# Mutations at the interface between an antibody Fv and HPr

The starting design is an antibody Fv modelled against the helical face of the phosphocarrier protein HPr from Eubacteriales. All structures and binding effects described here are computed, and none is measured.

Target sequence: MKEFTYQIREQNGIHARPAAQLVKEAQKFSSDLTVEKDGRSANLKKLFALMALNVRCGDKVVLSVSGPDEQNAMQSLKTFFQEYL

Starting design: VH: EVQLVQSGAEVKKPGASVKVSCKASGYTFADYWMYWVRQAPGQGLEWIGEILPVIGYTNFNEKFKSRATLTVDTSTSTAYLELSSLRSEDTAVYYCARLSSDDYWGQGTLVTVSS VL: DIQMTQSPSSLSASVGDRVTITCKASQNVYLYLAWFQQKPGKAPKGLIYSASNLQSGVPSRFSGSGSGTDFTLTISSLQPEDFATYYCQQSFYLPRTFGQGTKVEIK

This is the structural model for those sequences.
Amino acid sequence: MKEFTYQIREQNGIHARPAAQLVKEAQKFSSDLTVEKDGRSANLKKLFALMALNVRCGDKVVLSVSGPDEQNAMQSLKTFFQEYL
Amino acid sequence: EVQLVQSGAEVKKPGASVKVSCKASGYTFADYWMYWVRQAPGQGLEWIGEILPVIGYTNFNEKFKSRATLTVDTSTSTAYLELSSLRSEDTAVYYCARLSSDDYWGQGTLVTVSS
Amino acid sequence: DIQMTQSPSSLSASVGDRVTITCKASQNVYLYLAWFQQKPGKAPKGLIYSASNLQSGVPSRFSGSGSGTDFTLTISSLQPEDFATYYCQQSFYLPRTFGQGTKVEIK
Repeated sequence: MKEFTYQIREQNGIHARPAAQLVKEAQKFSSDLTVEKDGRSANLKKLFALMALNVRCGDKVVLSVSGPDEQNAMQSLKTFFQEYL
Repeated sequence: EVQLVQSGAEVKKPGASVKVSCKASGYTFADYWMYWVRQAPGQGLEWIGEILPVIGYTNFNEKFKSRATLTVDTSTSTAYLELSSLRSEDTAVYYCARLSSDDYWGQGTLVTVSS
Repeated sequence: DIQMTQSPSSLSASVGDRVTITCKASQNVYLYLAWFQQKPGKAPKGLIYSASNLQSGVPSRFSGSGSGTDFTLTISSLQPEDFATYYCQQSFYLPRTFGQGTKVEIK
């Protein structure tokens, strides 16, 4: 299991466009991928679950990855967050 | 078990349109990105575009953007690629695919464009 | 668009040989690199995702390595069923782009 805490810099947060692209990246991996905000978590492979968190600019989120491909999954998701969020 | 079953081969004249279908089963169709790829005879793979069915969000290879339309019918779990203003260089096998932790590909649809 | 250049474009090899195929991206694609195998008349089949992870059911003789711009697919001991064309694909930037392919033939 790996965790990564990140403060969102994208002006509109995780809105539909970055949410759809984040789901696309998450769906590459067999690991369980979740994002948590304020004690609520969402499966990163499901668009509506992710959008229901209503992640906004300035929010701190915890990305959690657990499974057989967790090393590369965490690295790829860190890259996505750092480059696009 | 996940399956992607495509419509049959098509023969078209230059300037026509073609609509290829891809019926999905074995998973929640709306939740997963669907990809479209083509391969001209003797050539490599070329990405056309992709769609996320739940909201109809699409991305296209700019090469095809003016002529390609991606749609879905979630009630029948079917994705569609429509390509208009066909030319001879559009002759190819067209594939749908779900590219996830386990890849699933349709069987391919040969579209032949000839005079 | 990100150009993906494979080397070689084709090769001839014998069963048991170690085969190495390289893929170079025109820009940093991090780990967003996949490898596909395709046999004549068949749809492509995923082999490697995220540069180095084997797809389910893929034999351990296949391995992927690299990050950034330079990636390698290795077949440690070529088998008769491995004669096919291999493609890399990047997915960090849109559009997704494939390499031109590497055809592996029997010598």

Binder residues are marked HC (heavy chain) or LC (light chain) and numbered sequentially along each chain; unmarked residues belong to HPr. The heavy chain covers Ala20, Leu47 and Phe48, and forms salt bridges from HC Glu50 to Lys24 and from HC Asp31 to Lys46. The light chain meets Lys28, Phe29 and the helix bearing Asn72 through Tyr84. Each design is built from, and compared with, the best so far, called the incumbent.

## The light chain at Glu83

With arginine in place of LC Tyr93, predicted affinity rises. The tyrosine has no steady contact, whereas the long, positive arginine forms a salt bridge with Glu83 and a hydrogen bond to Tyr84. Neighbouring LC Phe92 also gains a backbone hydrogen bond to Tyr84. These links probably explain the gain, and the design becomes the incumbent.

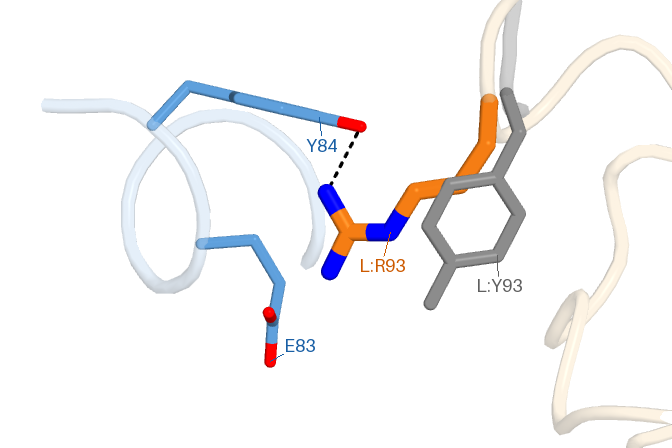
Arginine (orange) in place of LC Tyr93 (gray), with target residues Glu83 and Tyr84 (blue). The close-ups each come from a single predicted structure, whose polar contacts are dashed; the discussion ignores those that don't recur across predictions.

Histidine in place of LC Tyr30 leaves the score essentially unchanged and is not retained. The smaller ring still rests against Thr79 but loses the hydrogen bond to Glu83, suggesting that this bond contributes little.

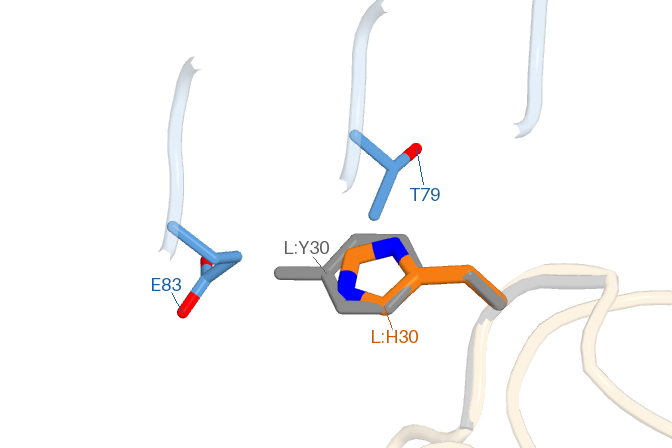
Histidine in place of LC Tyr30, with Thr79 and Glu83.

## Around Lys24, Lys28 and Phe29

A design with valine in place of HC Ile55, aspartate in place of LC Ser50, glycine in place of LC Ser91 and tyrosine in place of LC Phe92 is far inferior by the score. HC Val55 keeps Leu47 but loses Phe48. LC Asp50 pairs with Lys28 yet sits near the like-charged Glu25, while LC Gly91 forfeits a hydrogen bond to Lys28. LC Tyr92 trades packing against Thr79, Glu83 and Tyr84 for a hydrogen bond to Glu83. The individual costs cannot be separated.

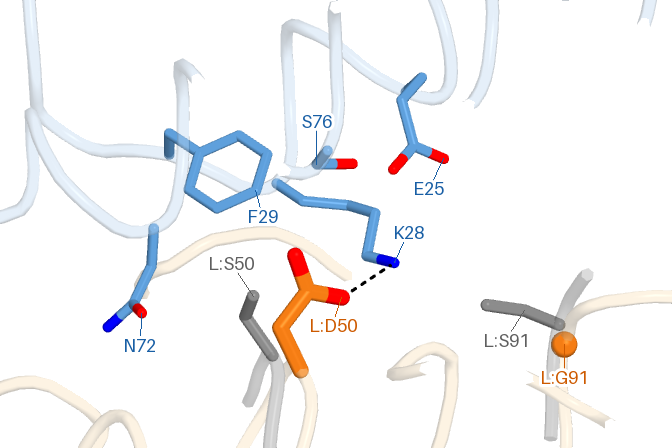
Aspartate in place of LC Ser50 and glycine in place of LC Ser91, with Glu25, Lys28 and Phe29.

Given serine in place of HC Asp31 and glutamate in place of HC Trp33, the modelled interface deteriorates sharply. Serine preserves the backbone hydrogen bond to Gln27 but loses the salt bridge to Lys46. Glutamate gains a salt bridge to Lys24 while abandoning the tryptophan's contacts with Ala20. Since HC Glu50 already pairs with Lys24, a second acid may offer little compensation.

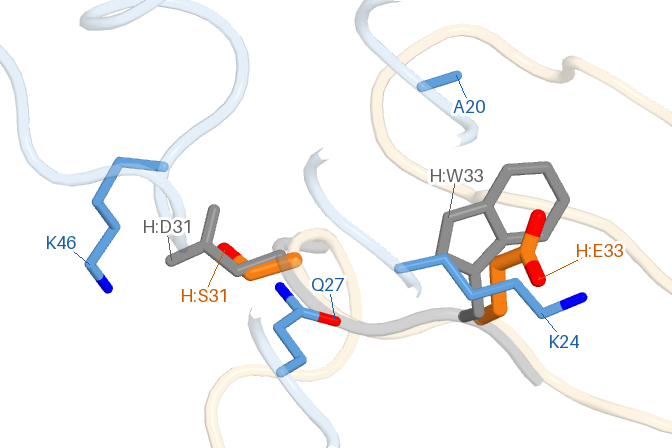
Glutamate in place of HC Trp33 and serine in place of HC Asp31, with Ala20, Lys24, Gln27 and Lys46.

Combining glutamate in place of HC Ser101, serine in place of LC Leu31, histidine in place of LC Tyr32 and phenylalanine in place of LC Ser50 makes predicted affinity fall. HC Glu101 adds contacts with Gln27 and Ser30, and LC Phe50 lies against Phe29, Asn72 and Ser76. However, LC Ser31 loses Asn72 and Gln75, LC His32 exchanges broad packing for hydrogen bonds to Glu25 and Lys28, and LC Tyr30 releases Thr79 and Glu83. The losses along this helix plausibly outweigh the additions.

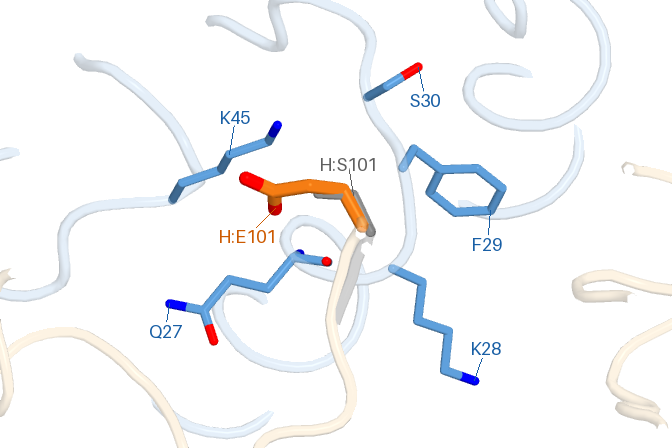
Glutamate in place of HC Ser101, with Gln27, Phe29 and Ser30.

Histidine in place of LC Leu31 and leucine in place of LC Phe92 give a design markedly inferior by the score. The histidine stays engaged, bonding to the Asn72 backbone and touching Gln75 and Ser76. LC Leu92, however, retains none of the phenylalanine's contacts with Thr79, Glu83 and Tyr84. Hydrophobicity without a flat ring may be insufficient there, although this design does not isolate that mutation.

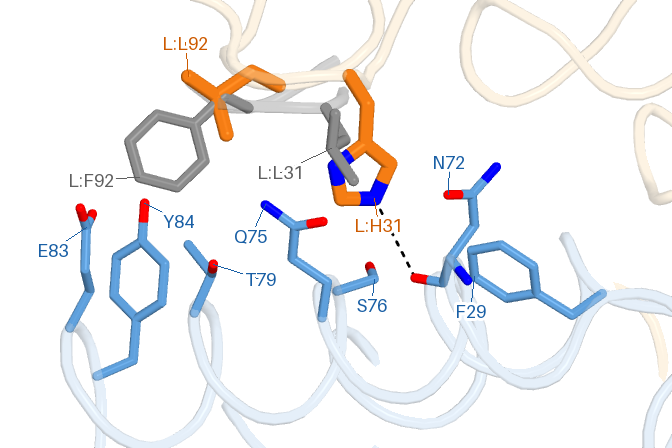
Histidine in place of LC Leu31 and leucine in place of LC Phe92, with Asn72, Gln75, Thr79 and Tyr84.

## The surface around Ala20 and Gln21

With threonine in place of LC Leu94, predicted affinity holds about level, and the incumbent stands. Leucine only grazes Lys24 and threonine makes no lasting contact, so there is apparently little to lose.

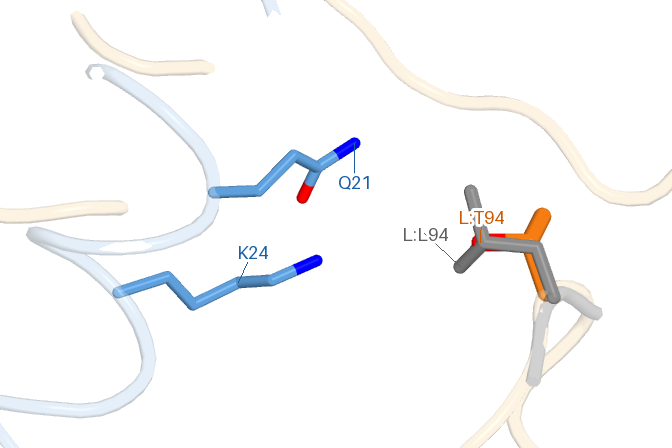
Threonine in place of LC Leu94, with Gln21 and Lys24.

The next design carries phenylalanine in place of HC Trp33, leucine in place of HC Val54, proline in place of HC Ser101 and tyrosine in place of LC Leu94. The modelled interface improves, and all four mutations are carried forward. LC Tyr94 reaches far enough to pack against Gln21 and hydrogen-bond to both Gln21 and Lys24, and HC Tyr57 also gains a bond to Gln21. HC Phe33 still covers Ala20 and Lys24, without the tryptophan's bond to the Ala20 backbone. HC Leu54 keeps Leu47 and Phe48, while HC Pro101 gives up Phe29. The new polar contacts are a plausible source of the gain, but no single mutation can be credited.

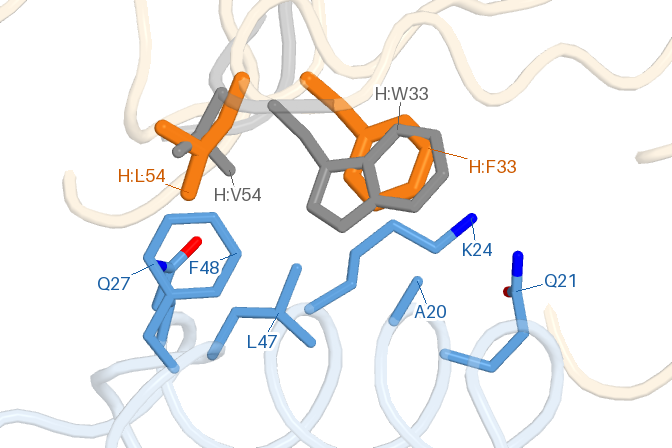
Phenylalanine in place of HC Trp33 and leucine in place of HC Val54, with Ala20, Lys24, Leu47 and Phe48.

With tyrosine in place of HC Phe33 and isoleucine in place of LC Ser50, predicted affinity falls steeply. The tyrosine bonds to the Ala20 backbone but no longer packs against that residue. Isoleucine touches Phe29 and Asn72 but lacks the serine's hydrogen bonds to Asn72 and Ser76, and elsewhere HC Ile55 loses Phe48. Either the added hydroxyl or the branched bulk could be unsettling the fit.

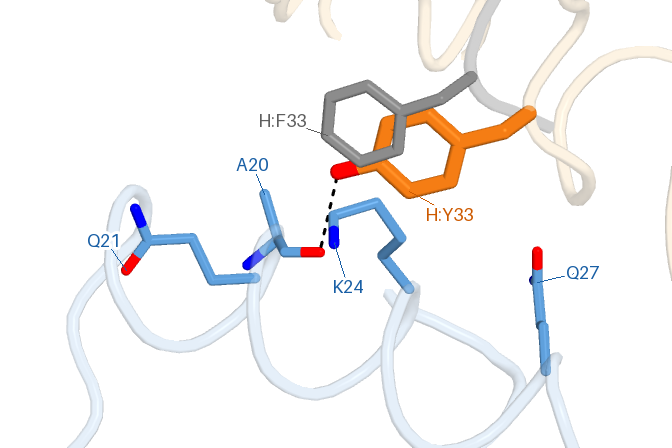
Tyrosine in place of HC Phe33, with Ala20, Gln21, Lys24 and Gln27.

## The CDR3 loops and their neighbours

On its own, tyrosine in place of LC Phe92 is far inferior by the score. It gains a hydrogen bond to Glu83 and keeps the backbone bond to Tyr84, but the ring stops packing against Thr79 and Tyr84. Because only a hydroxyl is added, the likely reading is that accommodating it displaces the ring from a more valuable position.

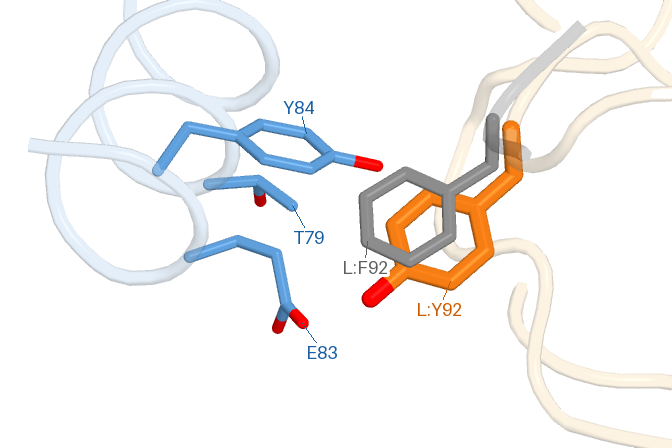
Tyrosine in place of LC Phe92, with Thr79, Glu83 and Tyr84.

Another design has methionine in place of HC Phe33, leucine in place of HC Ser100, asparagine in place of LC Tyr30 and serine in place of LC Leu31. The modelled interface deteriorates severely. The original residues touch Ala20, Lys24, Gln27 and the helix from Asn72 to Glu83. The variant cannot be placed reliably on HPr, so no new contacts are available to explain the result.

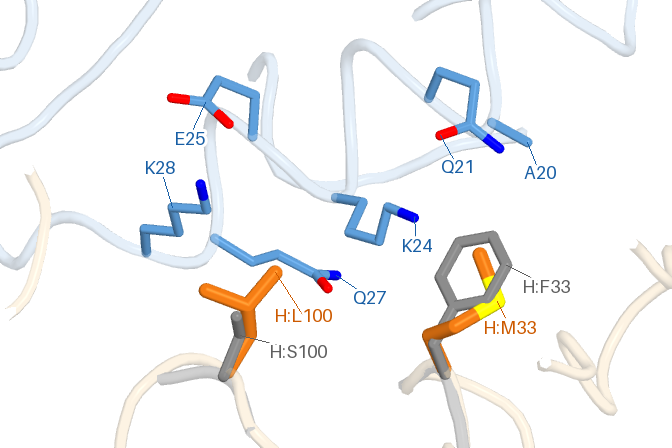
Leucine in place of HC Ser100 and methionine in place of HC Phe33, overlaid on the incumbent's pose, with Ala20, Lys24 and Gln27.

For aspartate in place of HC Glu50, glutamine in place of HC Ser100, tyrosine in place of LC Phe92 and aspartate in place of LC Arg96, predicted affinity falls. The heavy-chain mutations preserve the Lys24 salt bridge and the Gln27 contact, and LC Asp96 removes a positive charge from beside Lys24. LC Tyr92 again sacrifices packing for a bond to Glu83. The decline is milder than with that tyrosine alone, suggesting partial compensation by the other mutations.

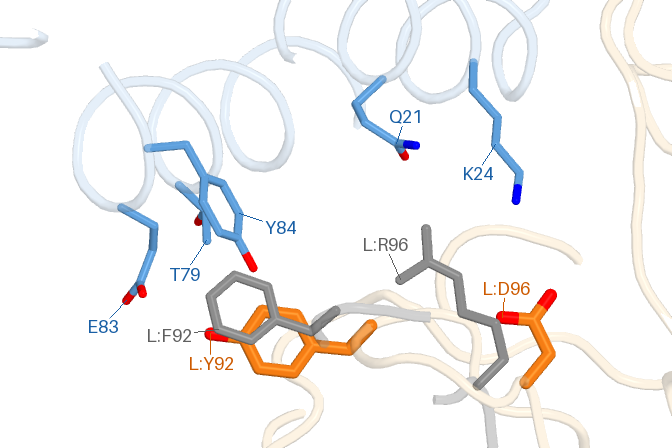
Tyrosine in place of LC Phe92 and aspartate in place of LC Arg96, with Lys24, Thr79, Glu83 and Tyr84.

A design with aspartate in place of LC Ser91 and valine in place of LC Arg96 is superior by the score and becomes the incumbent. Aspartate turns a hydrogen bond with Lys28 into a salt bridge, albeit close to the negative Glu25. Valine has no steady contact but removes the arginine's charge from near Lys24. HC Ser100 and LC Tyr49 also settle against Lys28. Both mutations appear to suit the two lysines, though their shares are unresolved.

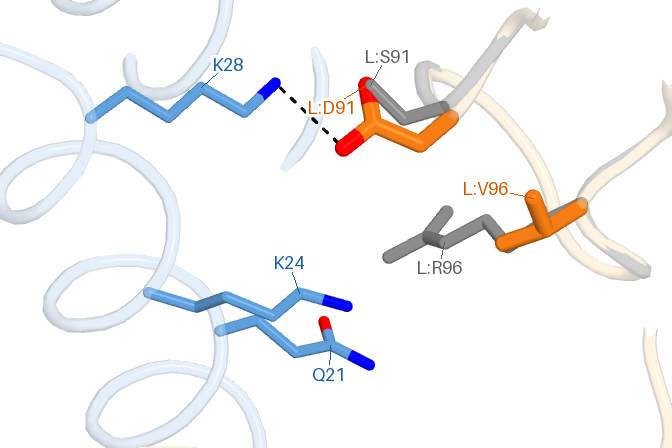
Aspartate in place of LC Ser91 and valine in place of LC Arg96, with Gln21, Lys24 and Lys28.

## CDR-L1 and the heavy chain's lysine contacts

With tryptophan in place of HC Glu50 and glutamine in place of LC Leu31, the modelled interface deteriorates greatly. Tryptophan lies against Lys24 but cannot balance its charge; the lysine pairs with LC Asp91 instead and loses its bond to LC Tyr94. Glutamine shifts contact from Asn72 toward Ser76 and bonds to the Gln75 backbone. Disruption around Lys24 is a plausible cause, but the glutamine may contribute.

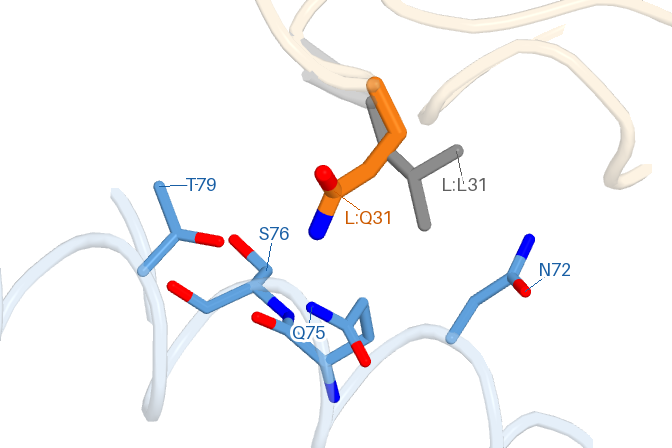
Glutamine in place of LC Leu31, with Asn72, Gln75, Ser76 and Thr79.

Leucine in place of HC Asp31, arginine in place of HC Pro101, valine in place of LC Leu31 and histidine in place of LC Tyr32 together prove inferior by the score. HC Arg101 engages Gln27 and Ser30, LC Val31 trades Asn72 for Ser76, and LC His32 adds hydrogen bonds to Glu25 and Thr79. Against this, the Lys46 salt bridge disappears and LC Tyr30 leaves Glu83, losses that may tip the balance.

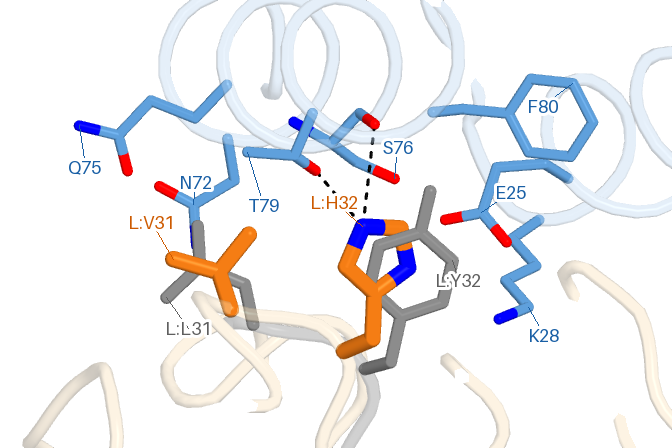
Histidine in place of LC Tyr32 and valine in place of LC Leu31, with Glu25, Gln75, Ser76 and Thr79.

Methionine in place of HC Phe33 with glutamate in place of HC Tyr35 leaves predicted affinity much the same, and neither is kept. Methionine covers Ala20 and Lys24 as the ring does. Glutamate replaces a hydrogen bond to Lys24 with a salt bridge, but LC Tyr94 loses its own bond to that lysine, so the effects may cancel.

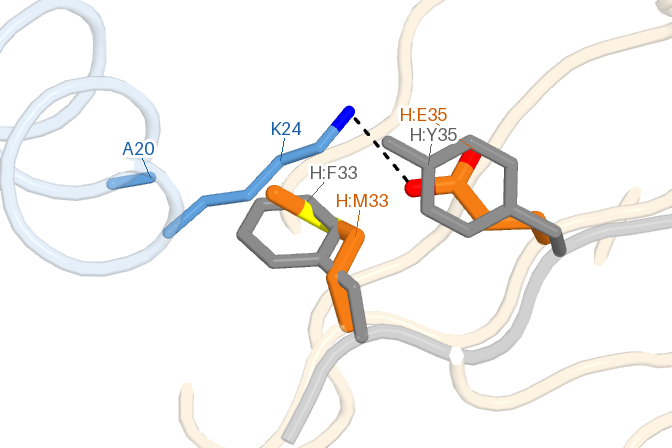
Methionine in place of HC Phe33 and glutamate in place of HC Tyr35, with Ala20 and Lys24.

## The whole interface

The best design carries HC Phe33, HC Leu54, HC Pro101, LC Asp91, LC Arg93, LC Tyr94 and LC Val96. It is far superior to the start by the score, and its interface is predicted with confidence.

Final design: VH: EVQLVQSGAEVKKPGASVKVSCKASGYTFADYFMYWVRQAPGQGLEWIGEILPLIGYTNFNEKFKSRATLTVDTSTSTAYLELSSLRSEDTAVYYCARLSPDDYWGQGTLVTVSS VL: DIQMTQSPSSLSASVGDRVTITCKASQNVYLYLAWFQQKPGKAPKGLIYSASNLQSGVPSRFSGSGSGTDFTLTISSLQPEDFATYYCQQDFRYPVTFGQGTKVEIK

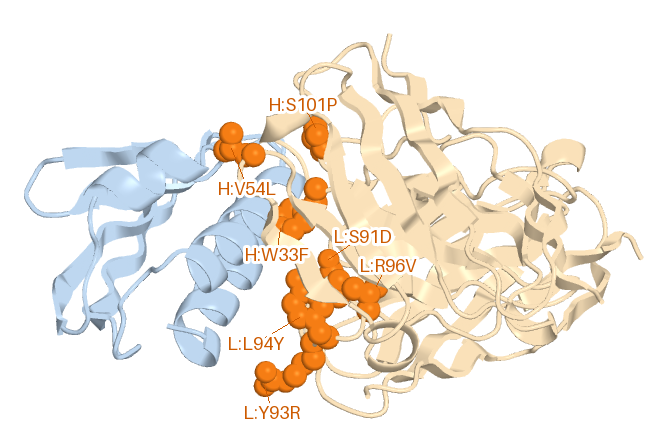
The final complex, with HPr in pale blue, the binder in pale orange and side chains that differ from the start as orange spheres.

The predictions favor a complementary partner for each of several target charges: HC Glu50 for Lys24, LC Asp91 for Lys28, HC Asp31 for Lys46 and LC Arg93 for Glu83. Only the arginine's benefit is isolated. Near Lys24, the favored combination has a neutral residue at LC 96 and a long hydrogen-bonding side chain at LC 94; designs adding a second heavy-chain acid there show no advantage.

For packing, the predictions favor phenylalanine at LC 92 against Thr79 and Tyr84, where even an added hydroxyl is costly. Evidence from combined mutations also supports a nonpolar side chain at HC 33 over Ala20, aliphatic residues at HC 54 and HC 55 against Leu47 and Phe48, and retention of LC Leu31, LC Tyr32 and the small LC Ser50. The changes to avoid are those that remove an established salt bridge or give up close packing for a new polar contact.